# Designing a minibinder against a four helix bundle protein

The target is a four helix bundle protein from Bacteroidota.

Target sequence: MENTGNRIVDISFEFALNVIKFTEMLEDQRIYRLADQLWRSGTSIGANIEEAQCAETRLDFIHKLKIAAKECEETSYWLKICRRHERYPFDESLWQQNEEIKRILSAIIGTSRRRLNNRNRKQ

Starting binder: RPLTEEELADAYARARARAARIASRLGKDGWFDLFEALLAFEDSPEDAIEELEEFLDVLRSEQ

Here is the predicted structure of the unmutated complex.
Amino acid sequence: MENTGNRIVDISFEFALNVIKFTEMLEDQRIYRLADQLWRSGTSIGANIEEAQCAETRLDFIHKLKIAAKECEETSYWLKICRRHERYPFDESLWQQNEEIKRILSAIIGTSRRRLNNRNRKQ
Amino acid sequence: RPLTEEELADAYARARARAARIASRLGKDGWFDLFEALLAFEDSPEDAIEELEEFLDVLRSEQ
């Protein structure tokens, strides 16, 4: 796996690959419906972070990050099901990776909203 | 006396370097990477410095 450091785009891309690997394991165990949901939500996080890199405005940037954050919450939900279900595997590393991305996104969105509000008042 | 553009640029560079060092020491380069992407949209050096100072507060609170 190519690692270009601790850049957010690399963190979220590696997470997406790890989600895909875990969902393949779920499919091997015939847990198809959860695998489909988790695959979609988990890979959407990085996709939206990548789209944010192409944002033309601060508002567009925030919007893409908010979408990524919502996908992290949905991913958490599917992973919680894995943890609570008596027959589903659970991946603690994947859980921790998703939690880290959630914290990063939450911090940036919070900071960005304060600056956006200040800019609107100054205009 | 308001700061000159050069003085503001120097203050920003110092604030940025400090935030980068703190983030790196805490293993939070991914946090700083995304904060920097956000700062790219800021036209005002004063606002950019304020945002970096808020970022430093976030890093310190996360330990």
């Amino acid at each position: 796996m190519e690692n270009t450091g601790n850049r957010i785009v690399d963190i979220s891309f590696e997470f997406a690959l790890n989600v895909i690997k875990f969902t393949e394991m779920l499919e091997d165990q015939r847990i198809y419906r959860l695998a489909d949901q988790l695959w979609r939500s988990g890979t959407s996080i990085g996709a939206n972070i990548e789209e944010a890199q192409c944002a033309e405005t601060r508002l567009d940037f925030i919007h893409k990050l908010k979408i990524a954050a919502k996908e992290c919450e949905e991913t958490s939900y599917w992973l919680k099901i894995c943890r609570r279900h008596e027959r589903y595997p659970f991946d603690e590393s994947l859980w921790q990776q998703n939690e880290e991305i959630k914290r990063i996104l939450s911090a940036i969105i919070g900071t960005s909203r304060r600056r956006l509000n200040n800019r609107n008042r100054k205009q | 006396r308001p700061l000159t553009e050069e003085e503001l640029a120097d203050a920003y560079a110092r604030a940025r370097a400090r935030a980068a060092r703190i983030a790196s020491r805490l293993g939070k380069d991914g946090w700083f990477d995304l904060f920097e992407a956000l700062l790219a949209f800021e036209d005002s050096p004063e606002d950019a410095i304020e945002e970096l100072e808020e970022f430093l507060d976030v890093l310190r609170s996360e330990q």

All structures and binding effects here are computed, not measured.

## Step 1

Up, down or flat: predicted binding with asparagine in place of the binder's Phe41 and tryptophan in place of Asp47?

Result: Far down, so the starting design remains the reference, the best so far. Phe41, on binder helix 2, covers target Ala55 through Arg58 and Phe61; Asp47, on helix 3, pairs with target Arg115. Either loss could matter, but the variant cannot be placed reliably.

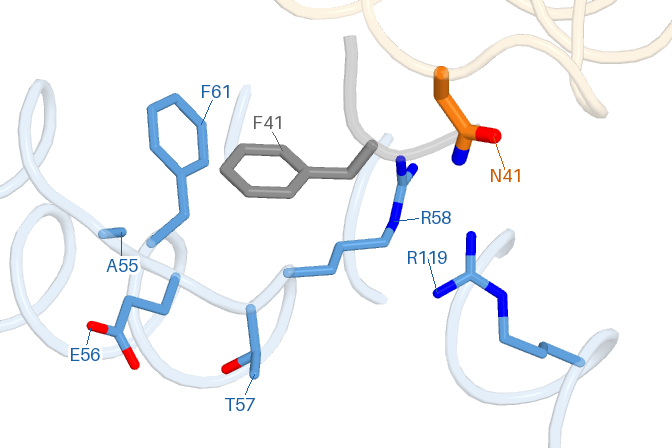
Asparagine (orange) in place of Phe41 (gray), overlaid on the earlier pose near target Arg58 and Phe61 (blue). Throughout, dashed lines are the polar contacts of just the one model drawn; the discussion ignores those that don't recur across predictions.

## Step 2

What would you expect from glutamate in place of Leu34 and serine in place of Asp47?

Result: Much weaker predicted binding, with no dependable pose. Leu34 nestles among target Ile8, Phe61, Leu65, Ile104 and Ile108, where burying a charge is probably costly. Serine also removes the charge that pairs with target Arg115.

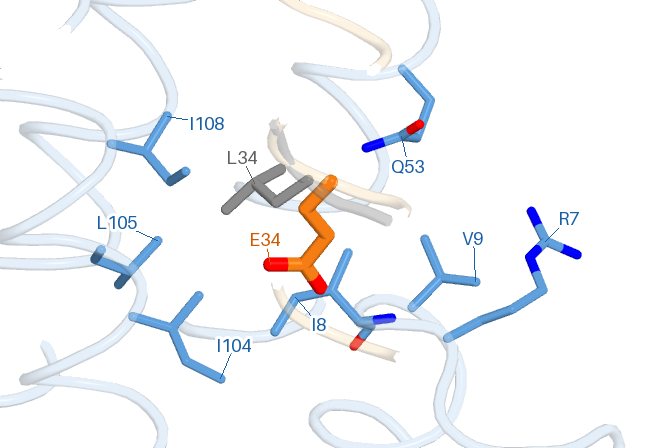
Glutamate in place of Leu34, overlaid on the earlier pose near target Ile8, Ile104 and Ile108.

## Step 3

Would alanine in place of Gly30 and isoleucine in place of Val58 mature affinity?

Result: Yes, predicted affinity rises, and both swaps are kept. Position 30 trades a backbone hydrogen bond with target Asn6 for packing against Arg7. Position 58 now grazes target Thr111 as well as Ala107. Alanine may also steady helix 2, though neither swap is tested alone here.

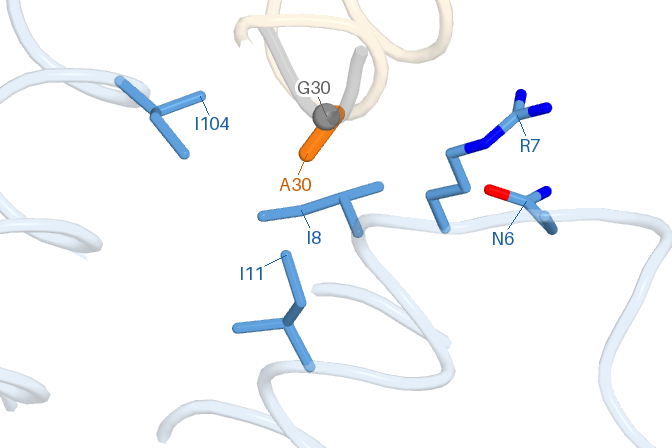
Alanine in place of Gly30, near target Asn6 and Arg7.

## Step 4

Would glutamine in place of Ala37 be preferred over the reference?

Result: Yes, it is predicted to bind better and is carried forward. Glutamine retains contact with target Phe61 and adds hydrogen bonds to Asn6 and Gln53, apparently reaching polar partners that alanine cannot. Binder Leu38 also gains a backbone hydrogen bond to target Arg58.

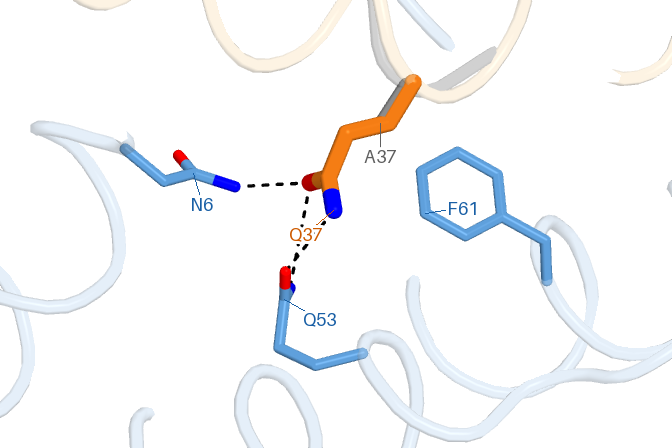
Glutamine in place of Ala37, with target Asn6, Gln53 and Phe61.

## Step 5

Up, down or flat: phenylalanine in place of Trp31 and glutamine in place of Phe41?

Result: Predicted binding falls sharply, leaving no trustworthy pose. Trp31 rests against target Arg103, Ile104 and Ala107. Shrinking it while removing the ring at 41 probably weakens two separate patches of packing.

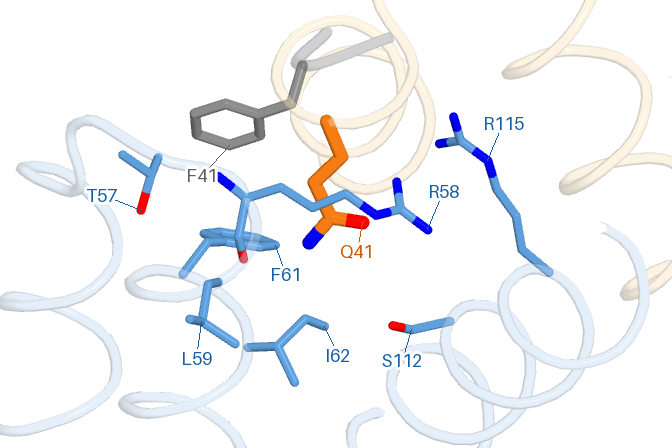
Glutamine in place of Phe41, overlaid on the earlier pose near target Thr57, Arg58 and Phe61.

## Step 6

What should lysine in place of Glu42 and isoleucine in place of Phe55 do to binding?

Result: Weaken it greatly, in the prediction, with placement left uncertain. The binder's loop residue Glu42 forms salt bridges with target Arg115 and Arg119, which would likely repel lysine. Isoleucine may also fit target Ile108 less well than Phe55 does.

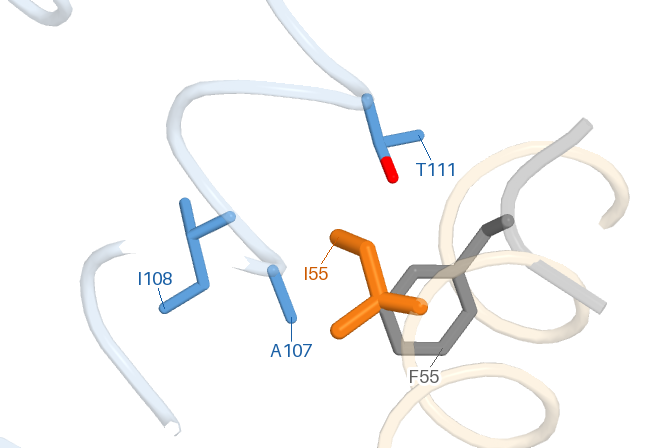
Isoleucine in place of Phe55, near target Ala107, Ile108 and Thr111.

## Step 7

Would glycine in place of Ala30 and valine in place of Ile58 mature affinity?

Result: No, predicted affinity erodes severely. Ala30 leans on target Arg7, and Ile58 now meets target Ala107, Thr111 and Arg114. Trimming both may loosen that packing, but without a reliable pose the size of the drop is unexplained.

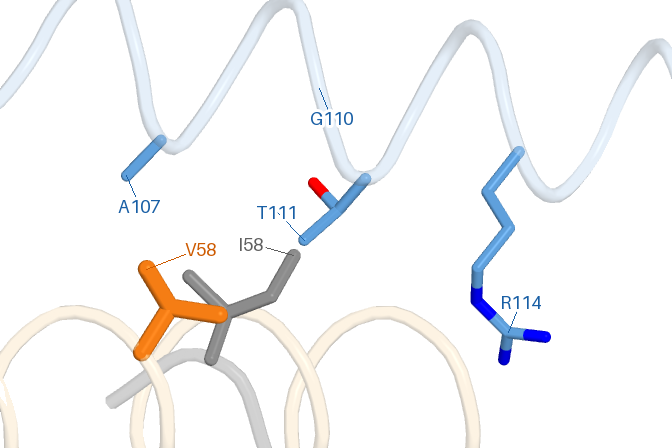
Valine in place of Ile58, near target Ala107, Thr111 and Arg114.

## Step 8

Would lysine in place of Leu38 and leucine in place of Phe41 beat the reference?

Result: No, the reference is predicted to bind better. Lysine keeps most of Leu38's packing and hydrogen-bonds to target Ile108 and Thr111, but brings positive charge close to Arg58. Leucine at 41 loses target Ala55 and Thr57. Repulsion and reduced coverage plausibly outweigh the new bonds.

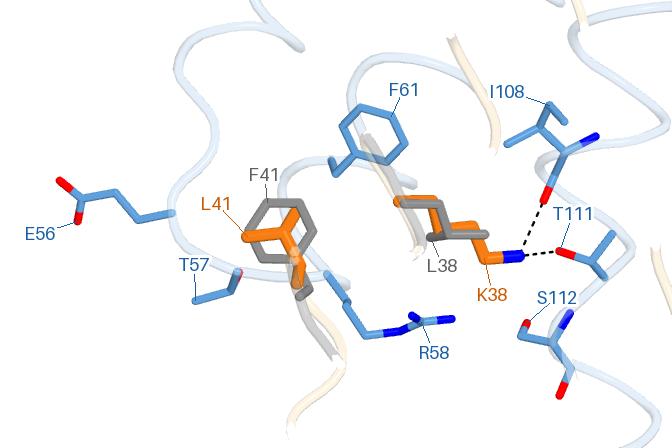
Lysine in place of Leu38 and leucine in place of Phe41, near target Arg58, Phe61 and Ile108.

## Step 9

Up, down or flat: glycine in place of Ala30 and histidine in place of Phe41?

Result: Modelled binding goes down. Glycine gives up packing against target Arg7 and recovers the backbone bond to Asn6. Histidine touches the same residues as Phe41, though its more polar ring may suit them less.

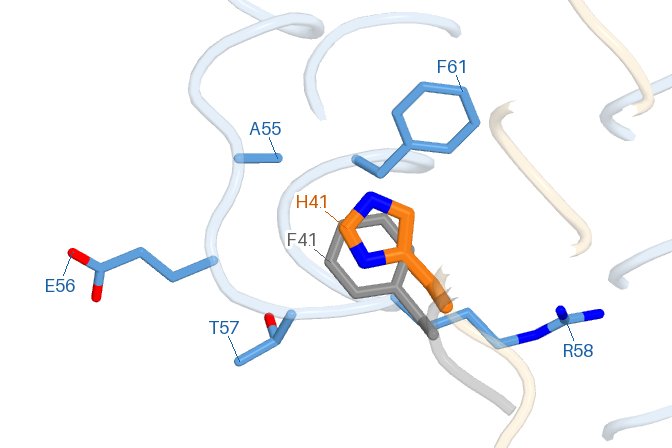
Histidine in place of Phe41, near target Ala55, Thr57, Arg58 and Phe61.

## Step 10

What would you expect from leucine in place of Tyr12?

Result: Stronger predicted binding, making this the new reference. Neither side chain, on binder helix 1, touches the target consistently, so the effect is presumably indirect. Binder Leu34 gains contact with target Ile104, while binder Leu38 loses its backbone bond to target Arg58.

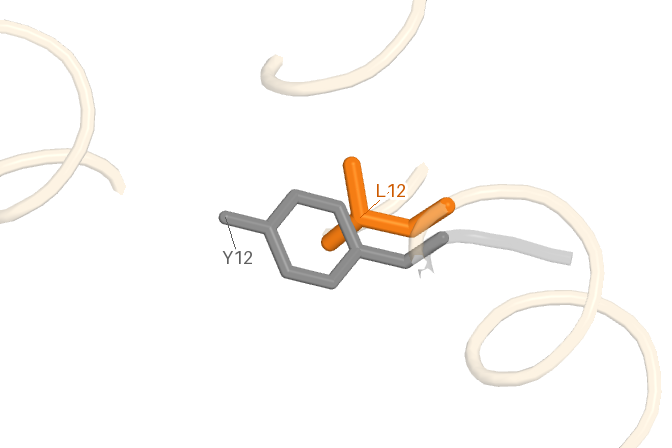
Leucine in place of Tyr12, with no target residue close enough to draw.

## Step 11

Would histidine in place of Lys28 count as affinity-maturing?

Result: No, computed affinity drops steeply. This loop position has no lasting target contact either way, so direct contacts cannot explain it. Elsewhere, salt bridges rearrange and binder Leu34 and Leu38 lose target Ile104 and Ile108 respectively, suggesting poorer seating of helix 2.

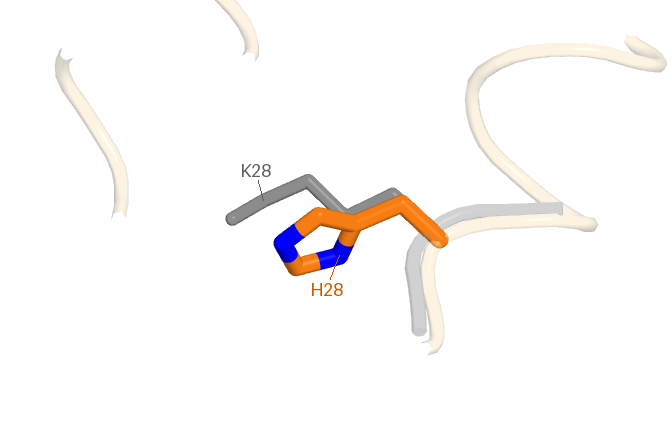
Histidine in place of Lys28, with no target residue close enough to draw.

## Step 12

Would aspartate in place of Glu51 and tryptophan in place of Glu62 be preferred?

Result: No, the reference is predicted to bind far better. Aspartate pairs with target Arg58 and Arg115 but lacks Glu51's packing against target Thr111 and Arg115. Position 62 moves from brushing target Arg103 to resting on Ala107. Binder Trp31, Leu34 and Leu38 all lose nonpolar contacts, possibly the greater cost.

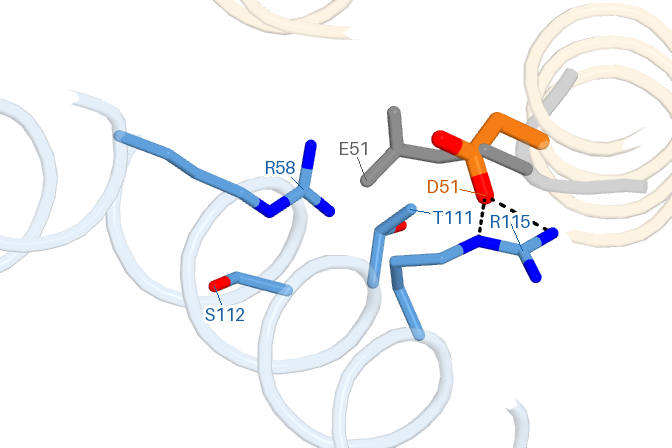
Aspartate in place of Glu51, near target Arg58, Thr111 and Arg115.

## Step 13

Up, down or flat: glycine in place of Leu38?

Result: Down, by prediction. Leucine fills the space among target Arg58, Phe61, Ile62 and Ile108, whereas glycine only skims the first two. It probably leaves a cavity and may loosen the helix.

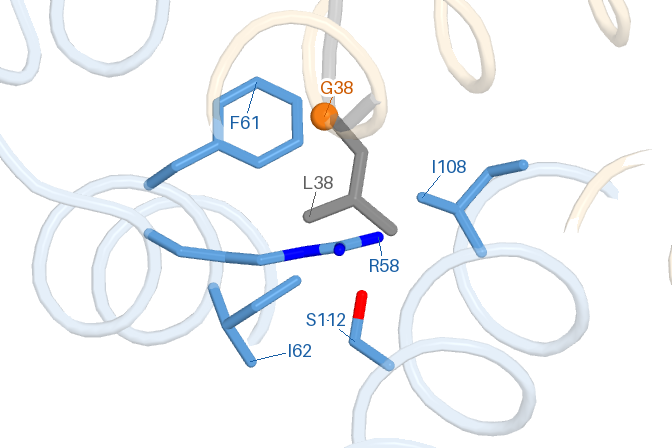
Glycine in place of Leu38, near target Arg58, Phe61, Ile62 and Ile108.

## Step 14

What should glycine in place of Asp33 do to binding?

Result: It is predicted to weaken it greatly. The salt bridge to target Arg7 and contact with Thr4 disappear. The binder shifts, forming backbone bonds with target Gly5 and Arg7, while its Trp31 leaves target Arg103 and Ala107. The acid may help hold helix 2 in position.

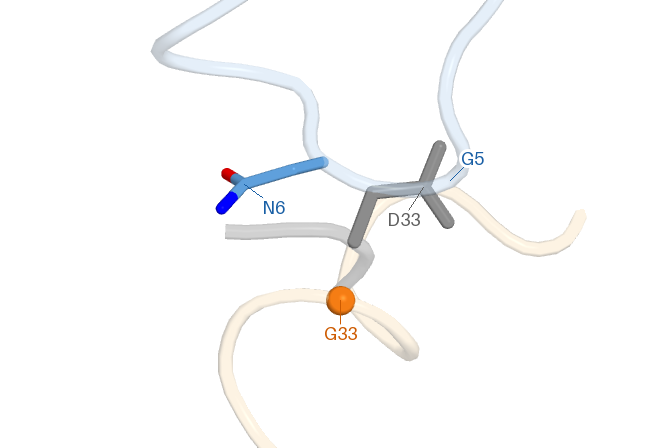
Glycine in place of Asp33, with the old binder overlaid on the new pose near target Gly5 and Asn6.

## Step 15

Would valine in place of Phe35 and glutamine in place of Phe41 mature affinity?

Result: No, modelled affinity erodes badly. Valine keeps target Ile108 but loses Thr111. Glutamine keeps only target Arg58, giving up Ala55, Thr57 and Phe61. Removing both rings likely leaves too much surface uncovered.

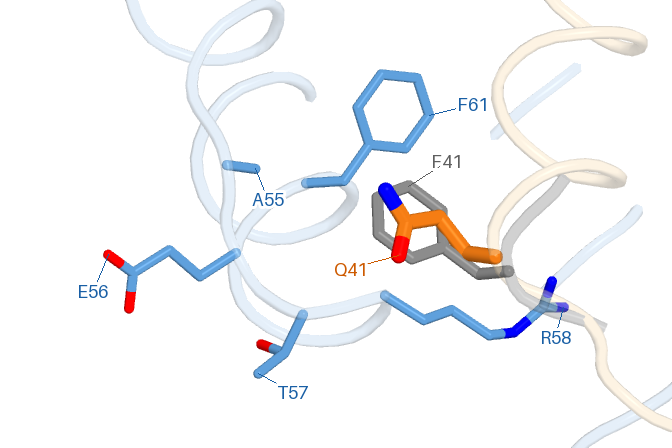
Glutamine in place of Phe41, near target Ala55, Thr57, Arg58 and Phe61.

## Step 16

Would tryptophan in place of both Phe35 and Phe41 beat the reference?

Result: No, predicted binding is far worse. Trp35 adds target Ala107, while Trp41 gains target Glu56 but loses Ala55 and Phe61. Binder Asp33 loses its salt bridge, and binder Leu34 parts from target Ile8 and Ile104. The bulkier rings may lever helix 2 away.

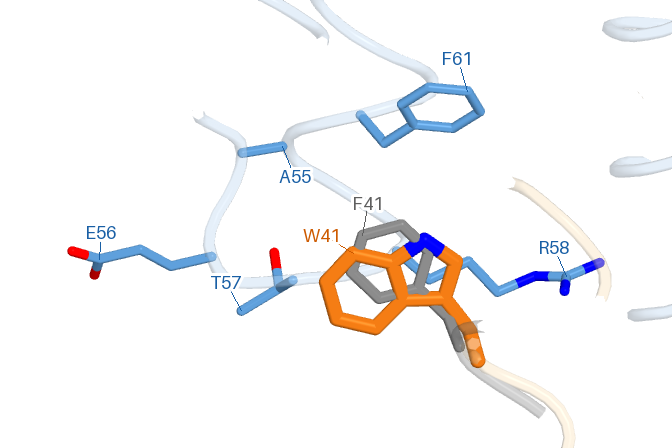
Tryptophan in place of Phe41, near target Glu56, Thr57, Arg58 and Phe61.

## Step 17

Up, down or flat: glutamine in place of Leu38 and leucine in place of Phe41?

Result: Computed binding is far down. Glutamine hydrogen-bonds to target Thr111 but loses Ile62, and leucine misses target Ala55. Binder Glu51 and Ile58 also shed contacts. The new bond apparently cannot repay the lost packing.

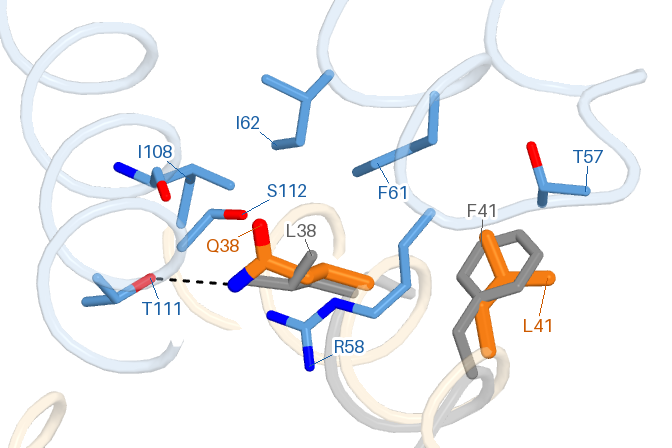
Glutamine in place of Leu38 and leucine in place of Phe41, near target Phe61, Ile62 and Thr111.

## Step 18

What would you expect from valine in place of Ile58?

Result: Essentially no predicted change, so the reference stays. Valine retains target Ala107 and loses Thr111 and Arg114, contacts that seem dispensable here. This hints that position 30 matters more in steps 3 and 7, although the surrounding sequence differs.

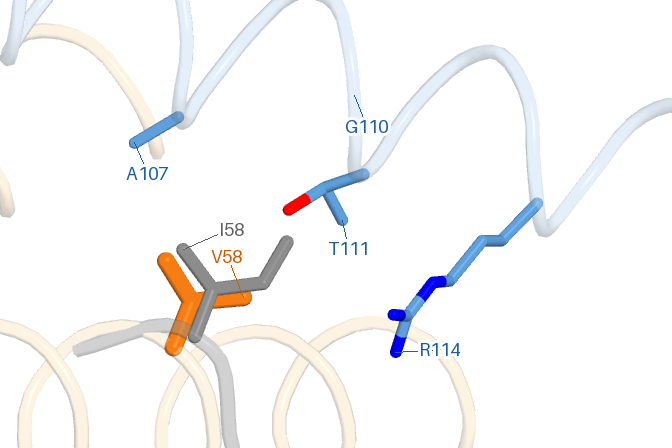
Valine in place of Ile58, near target Ala107, Gly110, Thr111 and Arg114.

## Step 19

Would glutamate in place of both Asp33 and Ser61 mature affinity?

Result: Yes, predicted affinity improves, and both swaps are kept. Glu33 preserves the salt bridge to target Arg7 and adds a hydrogen bond to its backbone. Glu61 pairs with target Arg114, where serine has no steady partner. Either could supply the gain, which comes despite binder Phe35 losing target Ile108.

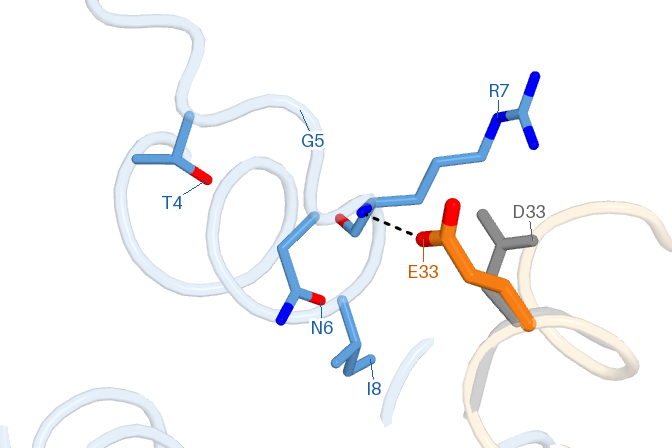
Glutamate in place of Asp33, near target Thr4, Asn6 and Arg7.

## Which design comes out best?

The step 19 design does, and is predicted to bind far better than the start. It carries the swaps to Leu12, Ala30, Glu33, Gln37, Ile58 and Glu61, and its interface is modelled with confidence.

Final binder: RPLTEEELADALARARARAARIASRLGKDAWFELFEQLLAFEDSPEDAIEELEEFLDILREEQ

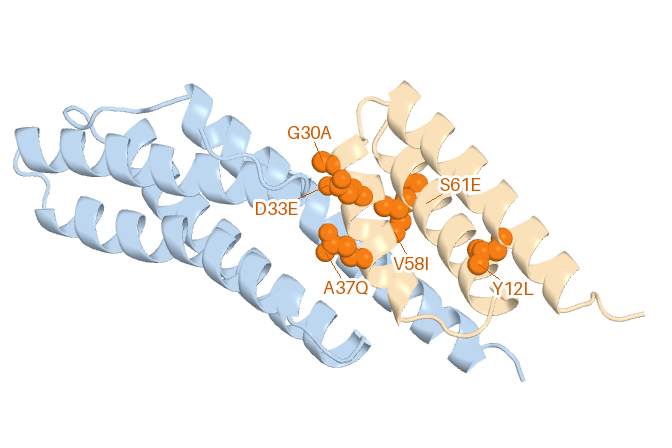
The final complex, with the target pale blue, the binder pale orange and side chains that differ from the start as orange spheres.

## What does this target want from a binder?

The predictions favor a nonpolar face on binder helix 2. Trp31 lies over target Ile104 and Ala107, binder Leu34 and Leu38 meet target Phe61 and Ile108, and binder Phe41 covers the patch around target Thr57 and Phe61. Of these binder positions, only 38 is tested alone. Every variant replacing Phe41 fares worse, but each includes another swap.

Around that face, they favor glutamine at 37 for target Asn6 and Gln53, and acids at 33, 42, 47, 51 and 61 facing the target's arginines. Alanine seems preferable to glycine at 30, while 58 accepts isoleucine or valine. Positions without steady contacts count too: leucine is favored over tyrosine at 12, and lysine over histidine at 28.

The predictions argue against glycine at 33 or 38. Less directly, paired swaps warn against charged or polar side chains at 34 and 38, lysine beside the target's arginines, and either shrinking or enlarging the rings at 35 and 41.